Engineer: The target is acetolactate synthase from Alphaproteobacteria, possibly a single domain of it. Our nanobody sits where its helices, loops and a strand meet.

Target sequence: MTERLTIHFTPAEGAVLRMLGLVERRGYLLRHVTMKEDGGTASLVIDVEPRDSGRRVEVVAQQLGRLIDVNSVNLATPDAGSFS

Starting nanobody: EVQLVESGGGLVQPGGSLTLSCAASGSDLRFYKMAWYRQAPGKKRELVAGITDDGDTLYMDSVKGRFTISRDNAKNSVYLQMNSLRAEDTAVYYCAAGAILGPGYSYWGQGTLVTVSS

In silico complex, binder last:
Amino acid sequence: MTERLTIHFTPAEGAVLRMLGLVERRGYLLRHVTMKEDGGTASLVIDVEPRDSGRRVEVVAQQLGRLIDVNSVNLATPDAGSFS
Amino acid sequence: EVQLVESGGGLVQPGGSLTLSCAASGSDLRFYKMAWYRQAPGKKRELVAGITDDGDTLYMDSVKGRFTISRDNAKNSVYLQMNSLRAEDTAVYYCAAGAILGPGYSYWGQGTLVTVSS
């Protein structure tokens, strides 16, 4: 099942790689990654699938939220009706 | 629920120093990551420095080597030592707190103004 993490963060050196590495190390496949930067802040949208059953994406969201340069983390299920 | 109050802002000459303080009430800061953000006129609020619940720090490149963040859990407070101040450091400085089990910074102070001017 695909889950969507939306991360608002400060684009400090190594921030994107740090966040992506955290998600991957927690046993998730990265299916889609989009980054946008706006005026010294940024957002990263990651669609993830667990490698194994029993993993909880809420745990990954909490761990991302502990990073100093992460302002907020939101969870959603990607919208199934969009092919844009 | 955490209430944060900043103090220590003021007018200082370029090359000068200031120490900002952030006093917390309503909860014990031992369980929070803490950060200082700043907002200059016409700009978005930006991270300056942060400190984790177990003492690890991160500094933005613009302040690295000049600013030091610290925490004193016994006083339930966080500090920002600012040295070698420059005109571009002029901003309202905000203290922010995020619970270590939460998804980011949820609590913010009202801010303290720092003006660096000759």

Analyst: Every structure here is predicted, and every binding verdict is computed from the modelled interface rather than measured. Numbering is sequential along each chain, with no antibody scheme.

Engineer: The binder's CDR2 Leu58 rests against target Ile68 and Asp69. If we make Leu58Val, do we lose affinity?

Analyst: Yes, predicted affinity falls sharply, and no reliable pose emerges. Shorter, beta-branched valine probably cannot reach that loop as leucine does.

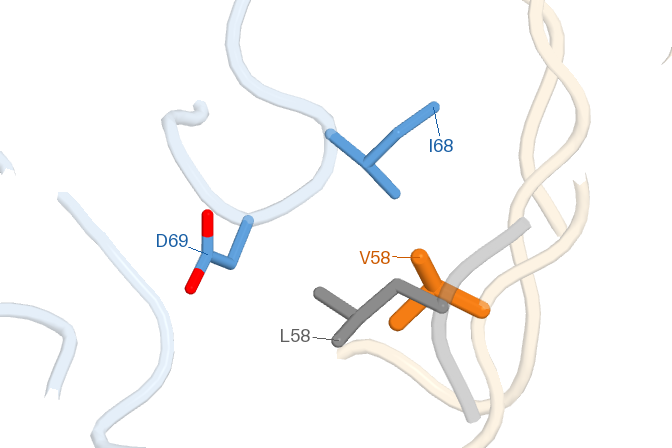
Leu58Val beside target Ile68 and Asp69, with the old side chain gray, the new orange and target residues blue. Each close-up shows one of several predicted models, with close polar atoms joined by dashes; only those that persist from model to model count as bonds in the text.

Engineer: CDR2 Gly50 grazes target Ile68. How does Gly50Arg alter the interaction?

Analyst: The predicted interaction is greatly diminished, with no dependable placement. There may be no room for a long, charged side chain.

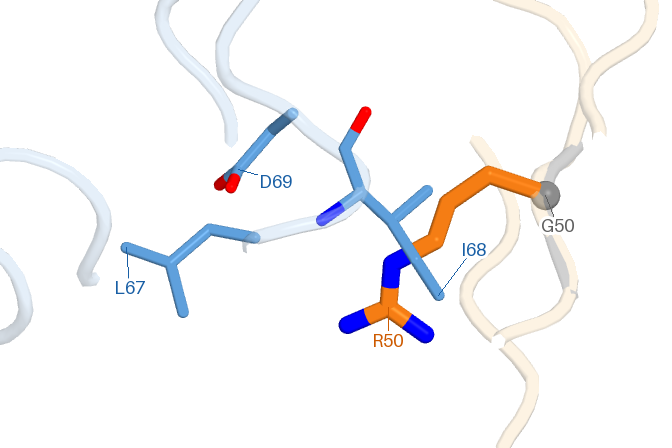
Gly50Arg laid onto the baseline pose, near target Leu67, Ile68 and Asp69.

Engineer: Were that glycine replaced through Gly50Phe, how would the design fare?

Analyst: Likely far worse than the baseline, again without a settled pose. Both charged and hydrophobic replacements suffer, suggesting bulk is the problem.

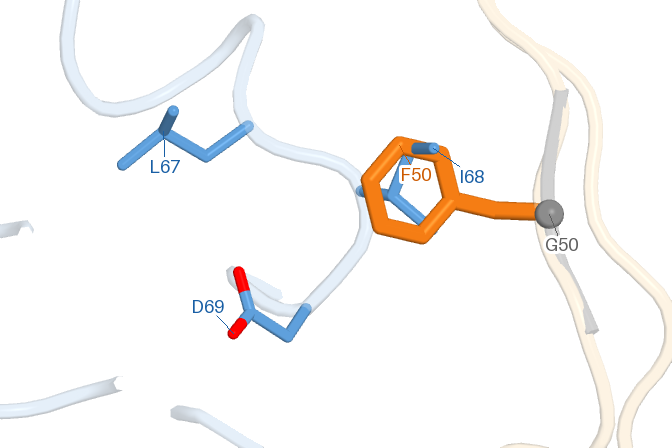
Gly50Phe laid onto the baseline pose, near target Leu67, Ile68 and Asp69.

Engineer: CDR1 Tyr32 has no consistent contact, and CDR3 Leu101 brushes target Gln62. What's the verdict on Tyr32Ser + Leu101Gly?

Analyst: Favourable: predicted binding improves greatly, making this the baseline. Ser32 grazes target Arg66, Gly101 still brushes Gln62, and binder Tyr105 gains packing against target Asn71. Smaller residues may let the loops settle, though neither substitution can be credited alone.

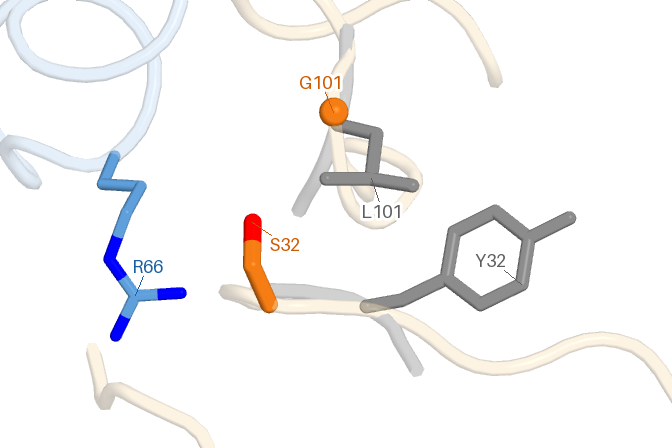
Tyr32Ser + Leu101Gly, with target Arg66.

Engineer: In CDR3, Gly104 skims target Gly65 and Val70 through Ser72. Tyr105 lies against target Ile68, Val70 and Asn71, hydrogen-bonding to the Ile68 and Asn71 backbones. Does Gly104Asn + Tyr105Phe cost affinity?

Analyst: Yes, predicted affinity drops steeply. Asn104 meets target Ser72, Phe105 keeps only glancing contacts, and binder Pro103 loses its backbone bond to target Val73. Losing either the hydroxyl or glycine's flexibility could be responsible.

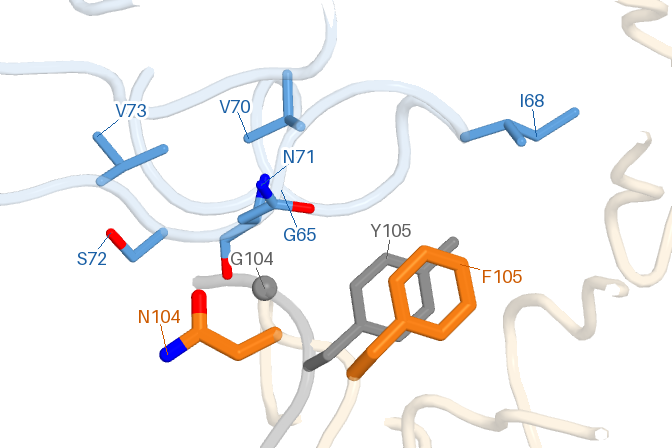
Gly104Asn + Tyr105Phe, with target Ile68 and Val70 through Val73.

Engineer: Binder Leu58 and Tyr105 both touch target Ile68. How does Leu58Glu + Tyr105His change the interaction?

Analyst: It is predicted to be much weaker, with no reliable pose. Glutamate may repel target Asp69, and histidine lacks tyrosine's reach, but their effects aren't separated.

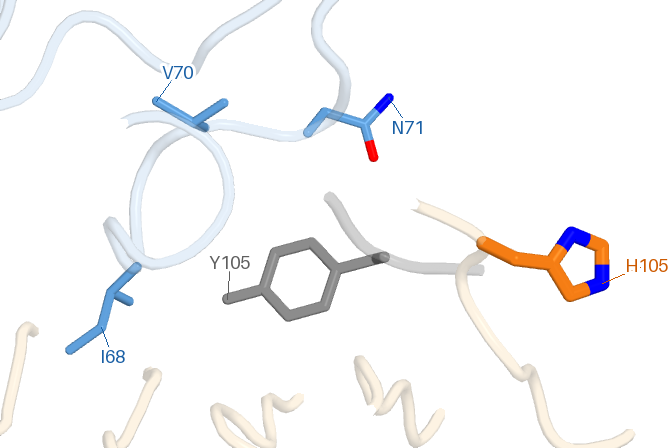
Tyr105His laid onto the baseline pose, near target Ile68, Val70 and Asn71.

Engineer: CDR3 Gly102 lightly touches target Gln62 and Gly65. How would Gly102Leu fare?

Analyst: Likely better, and it becomes the baseline. Leu102 only grazes Gly65, but binder Lys64 gains a salt bridge to target Glu13, and binder Leu58 reaches target Ala12. The binder loses Lys44's bridge to target Asp38 and Pro103's backbone bond to target Val73. The benefit is probably indirect, through a shifted fit.

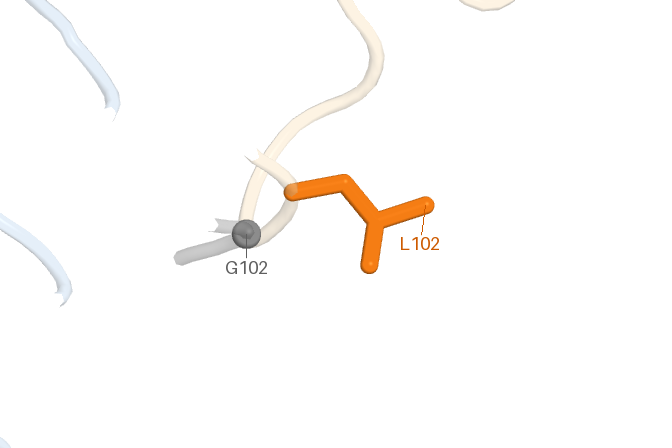
Gly102Leu, with no target residue close enough to draw.

Engineer: CDR2 Thr57 brushes target Ile68, while Leu58 now contacts target Ala12, Ile68 and Asp69. Your verdict on Thr57Ser + Leu58Phe?

Analyst: Unfavourable, with much weaker predicted binding and no trustworthy pose. The ring may fit poorly, though serine could contribute.

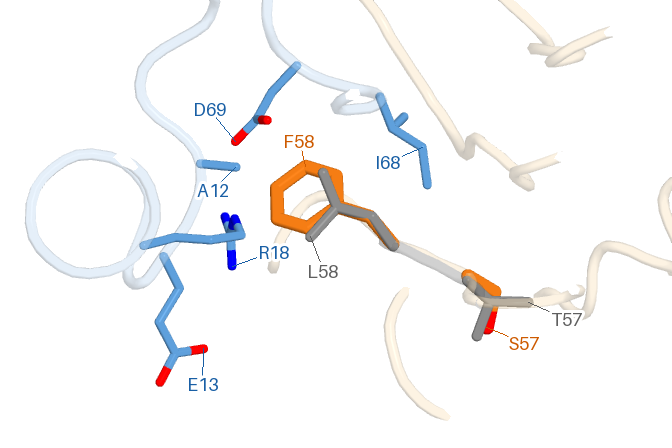
Thr57Ser + Leu58Phe laid onto the baseline pose, near target Ala12, Ile68 and Asp69.

Engineer: Binder Tyr105 hydrogen-bonds to target Ile68's backbone. Do we lose affinity with Tyr105Phe alone?

Analyst: Yes, a large loss is predicted. Phe105 touches Ile68 without that bond, and binder Lys33 and Gly104 lose bonds to the backbone of target Leu67, Val70 and Asn71. The hydroxyl probably anchors this wider network.

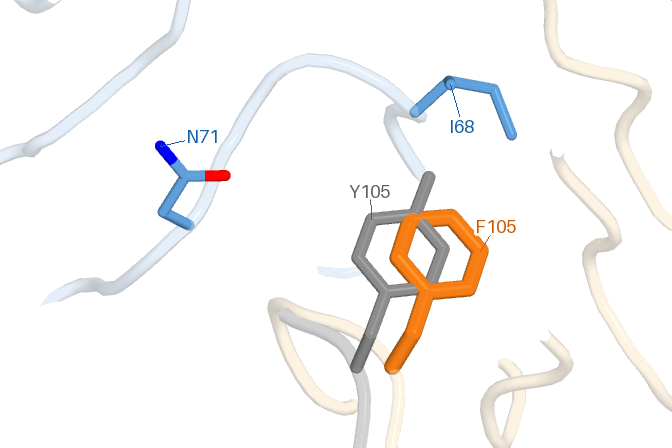
Tyr105Phe beside target Ile68 and Asn71.

Engineer: CDR1 Asp28 has no lasting contact, while binder Gly104 now pairs backbones with target Val70 and Asn71. What does Asp28Ile + Gly104Ser do to the interaction?

Analyst: The modelled interaction is greatly diminished. Ile28 remains unengaged, and Ser104 trades those bonds for contact with target Ser72. The pairing may require glycine, although that substitution isn't isolated.

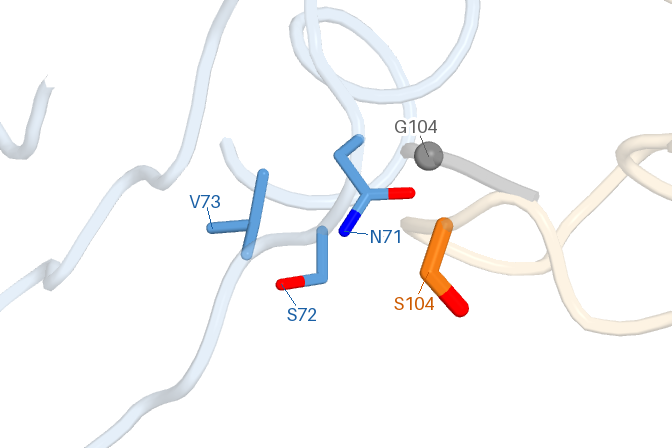
Gly104Ser near target Asn71, Ser72 and Val73, with the old binder laid onto the new pose.

Engineer: CDR3 Pro103 sits against target Gly65 and Ser72. How would Asp28Ile + Pro103Tyr compare?

Analyst: Likely worse than the baseline. Ile28 again finds no partner. Tyr103 reaches target Ala61, Gln62, Val73 and Leu75, but binder Lys64 loses its salt bridge. The ring may shift the binder, though Ile28 could also matter.

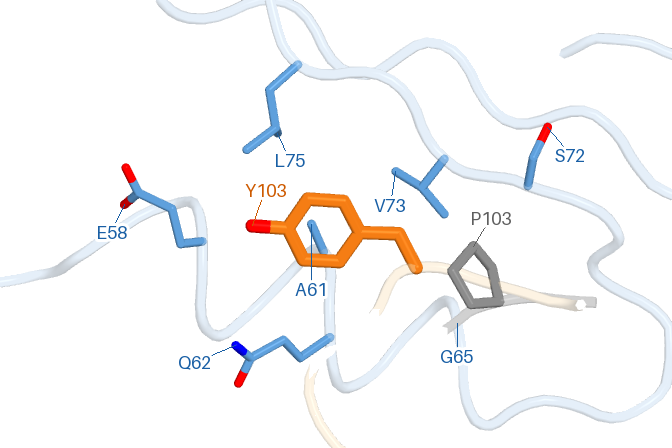
Pro103Tyr among target Ala61, Gln62, Val73 and Leu75.

Engineer: CDR1 Ser32 just reaches target Arg66. What's the verdict on Ser32Leu?

Analyst: Unfavourable, with weaker predicted binding. Leu32 holds no steady contact, and binder Lys33 and Gly104 lose bonds to the target backbone. A small residue may better accommodate neighbouring Lys33.

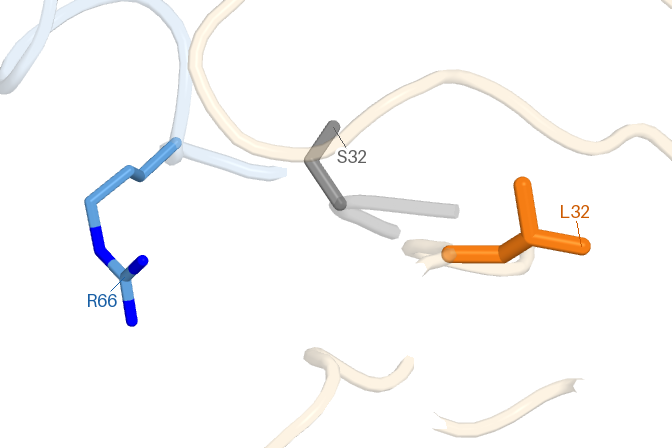
Ser32Leu near target Arg66.

Engineer: Binder Thr57 only skims target Ile68. If we make Thr57Trp, does affinity fall?

Analyst: Yes, predicted affinity falls a long way. Trp57 still skims Ile68, so its own contacts don't explain this. Those same Lys33 and Gly104 bonds disappear, suggesting an indirect disturbance.

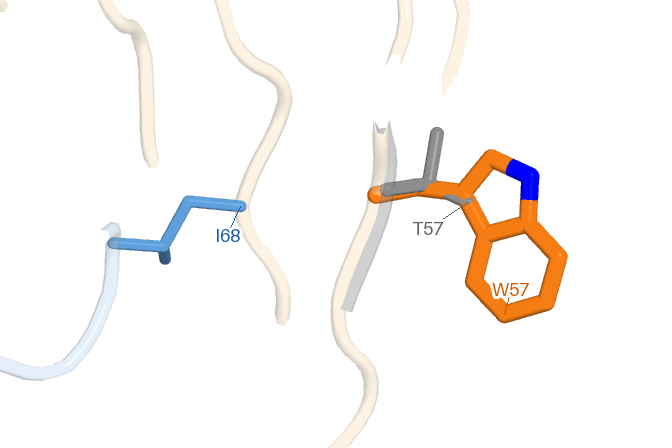
Thr57Trp beside target Ile68.

Engineer: Back at binder Pro103, against target Gly65 and Ser72, how does Pro103His alter the interaction?

Analyst: It is predicted to weaken. His103 hydrogen-bonds to target Glu58 and Val73 and touches Ala61 and Gln62, but binder Leu47 and Leu58 lose packing on target Ile68 and Ala12, respectively. As with tyrosine, local gains may compromise the fit elsewhere.

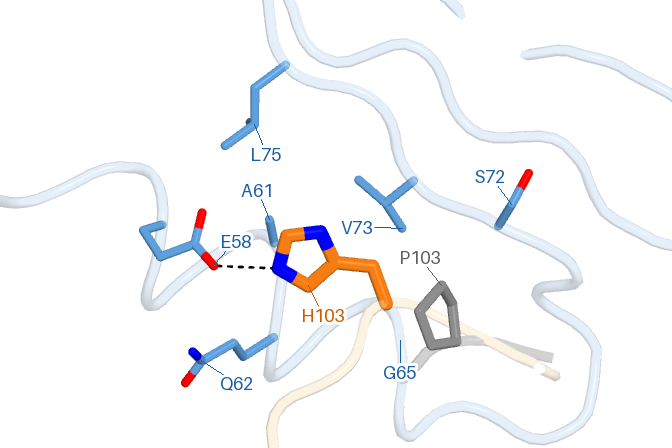
Pro103His among target Glu58, Ala61, Gln62 and Val73.

Engineer: Binder Leu58 covers target Ala12, Ile68 and Asp69, and binder Tyr105 bonds to Ile68. How would Leu58Phe + Tyr105Arg fare?

Analyst: Likely far worse, with no convincing pose. Either altered packing or the missing tyrosine hydroxyl could account for it.

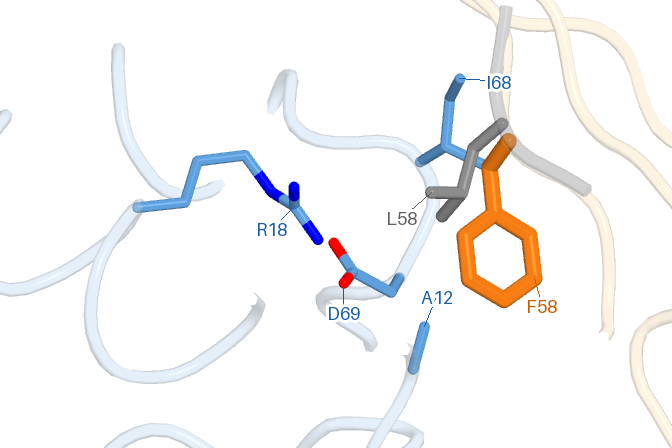
Leu58Phe laid onto the baseline pose, near target Ala12, Arg18, Ile68 and Asp69.

Engineer: CDR2 Asp53 forms a salt bridge with target Arg66. Your verdict on Asp53Tyr?

Analyst: Unfavourable: binding is expected to weaken. Tyr53 has no stable partner, so the lost charge pair is the likely cause.

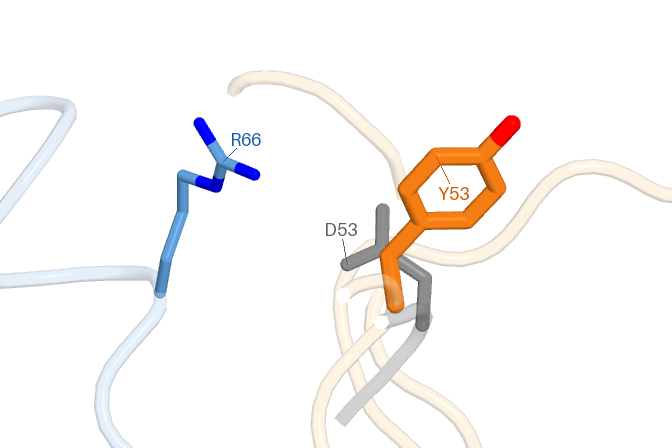
Asp53Tyr near target Arg66.

Engineer: Does Leu58Phe alone, at that contact with target Ala12, Ile68 and Asp69, cost affinity?

Analyst: Yes, predicted affinity falls sharply. Phe58 keeps those partners, but binder Lys33 and Gly104 lose bonds to the target backbone. The larger ring probably pushes the interface out of alignment.

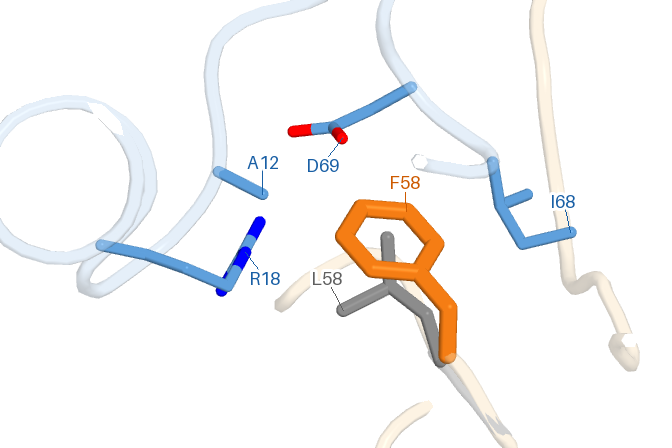
Leu58Phe beside target Ala12, Arg18, Ile68 and Asp69.

Engineer: Which design comes out best?

Analyst: The one carrying Tyr32Ser + Leu101Gly + Gly102Leu. It is predicted to bind far better than the start, with a confidently modelled interface.

Final sequence: EVQLVESGGGLVQPGGSLTLSCAASGSDLRFSKMAWYRQAPGKKRELVAGITDDGDTLYMDSVKGRFTISRDNAKNSVYLQMNSLRAEDTAVYYCAAGAIGLPGYSYWGQGTLVTVSS

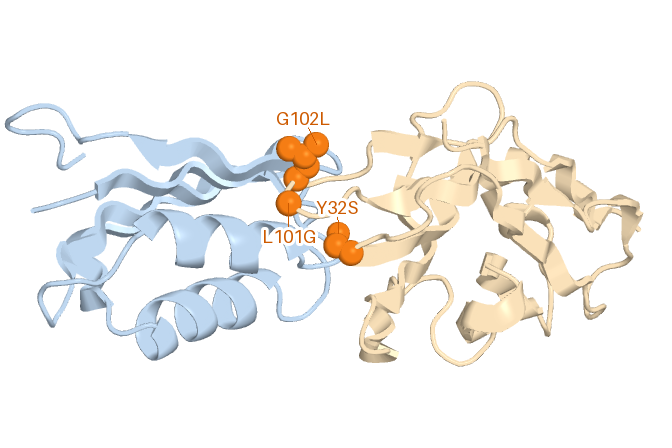
The final complex, with the target pale blue, the binder pale orange and side chains changed from the start as orange spheres.

Engineer: What does this target want from a binder?

Analyst: The predictions favour hydrogen bonds to the target backbone between Gly65 and Asn71, supplied by the binder's Lys33, Tyr105 hydroxyl and Gly104 backbone. Binder Leu47, Thr52 and Leu58 surround target Ile68, with leucine preferred over valine or phenylalanine at 58. Binder Asp53 and Lys64 complement the charges of target Arg66 and Glu13.

On the binder, they also favour small residues at 32 and 101 taken together, leucine at 102 and proline at 103. They argue against bulk at 32, 50 and 57, aromatic rings at 103, and removing Asp53's charge or Tyr105's hydroxyl. Extra local contacts appear to matter less than preserving the overall fit.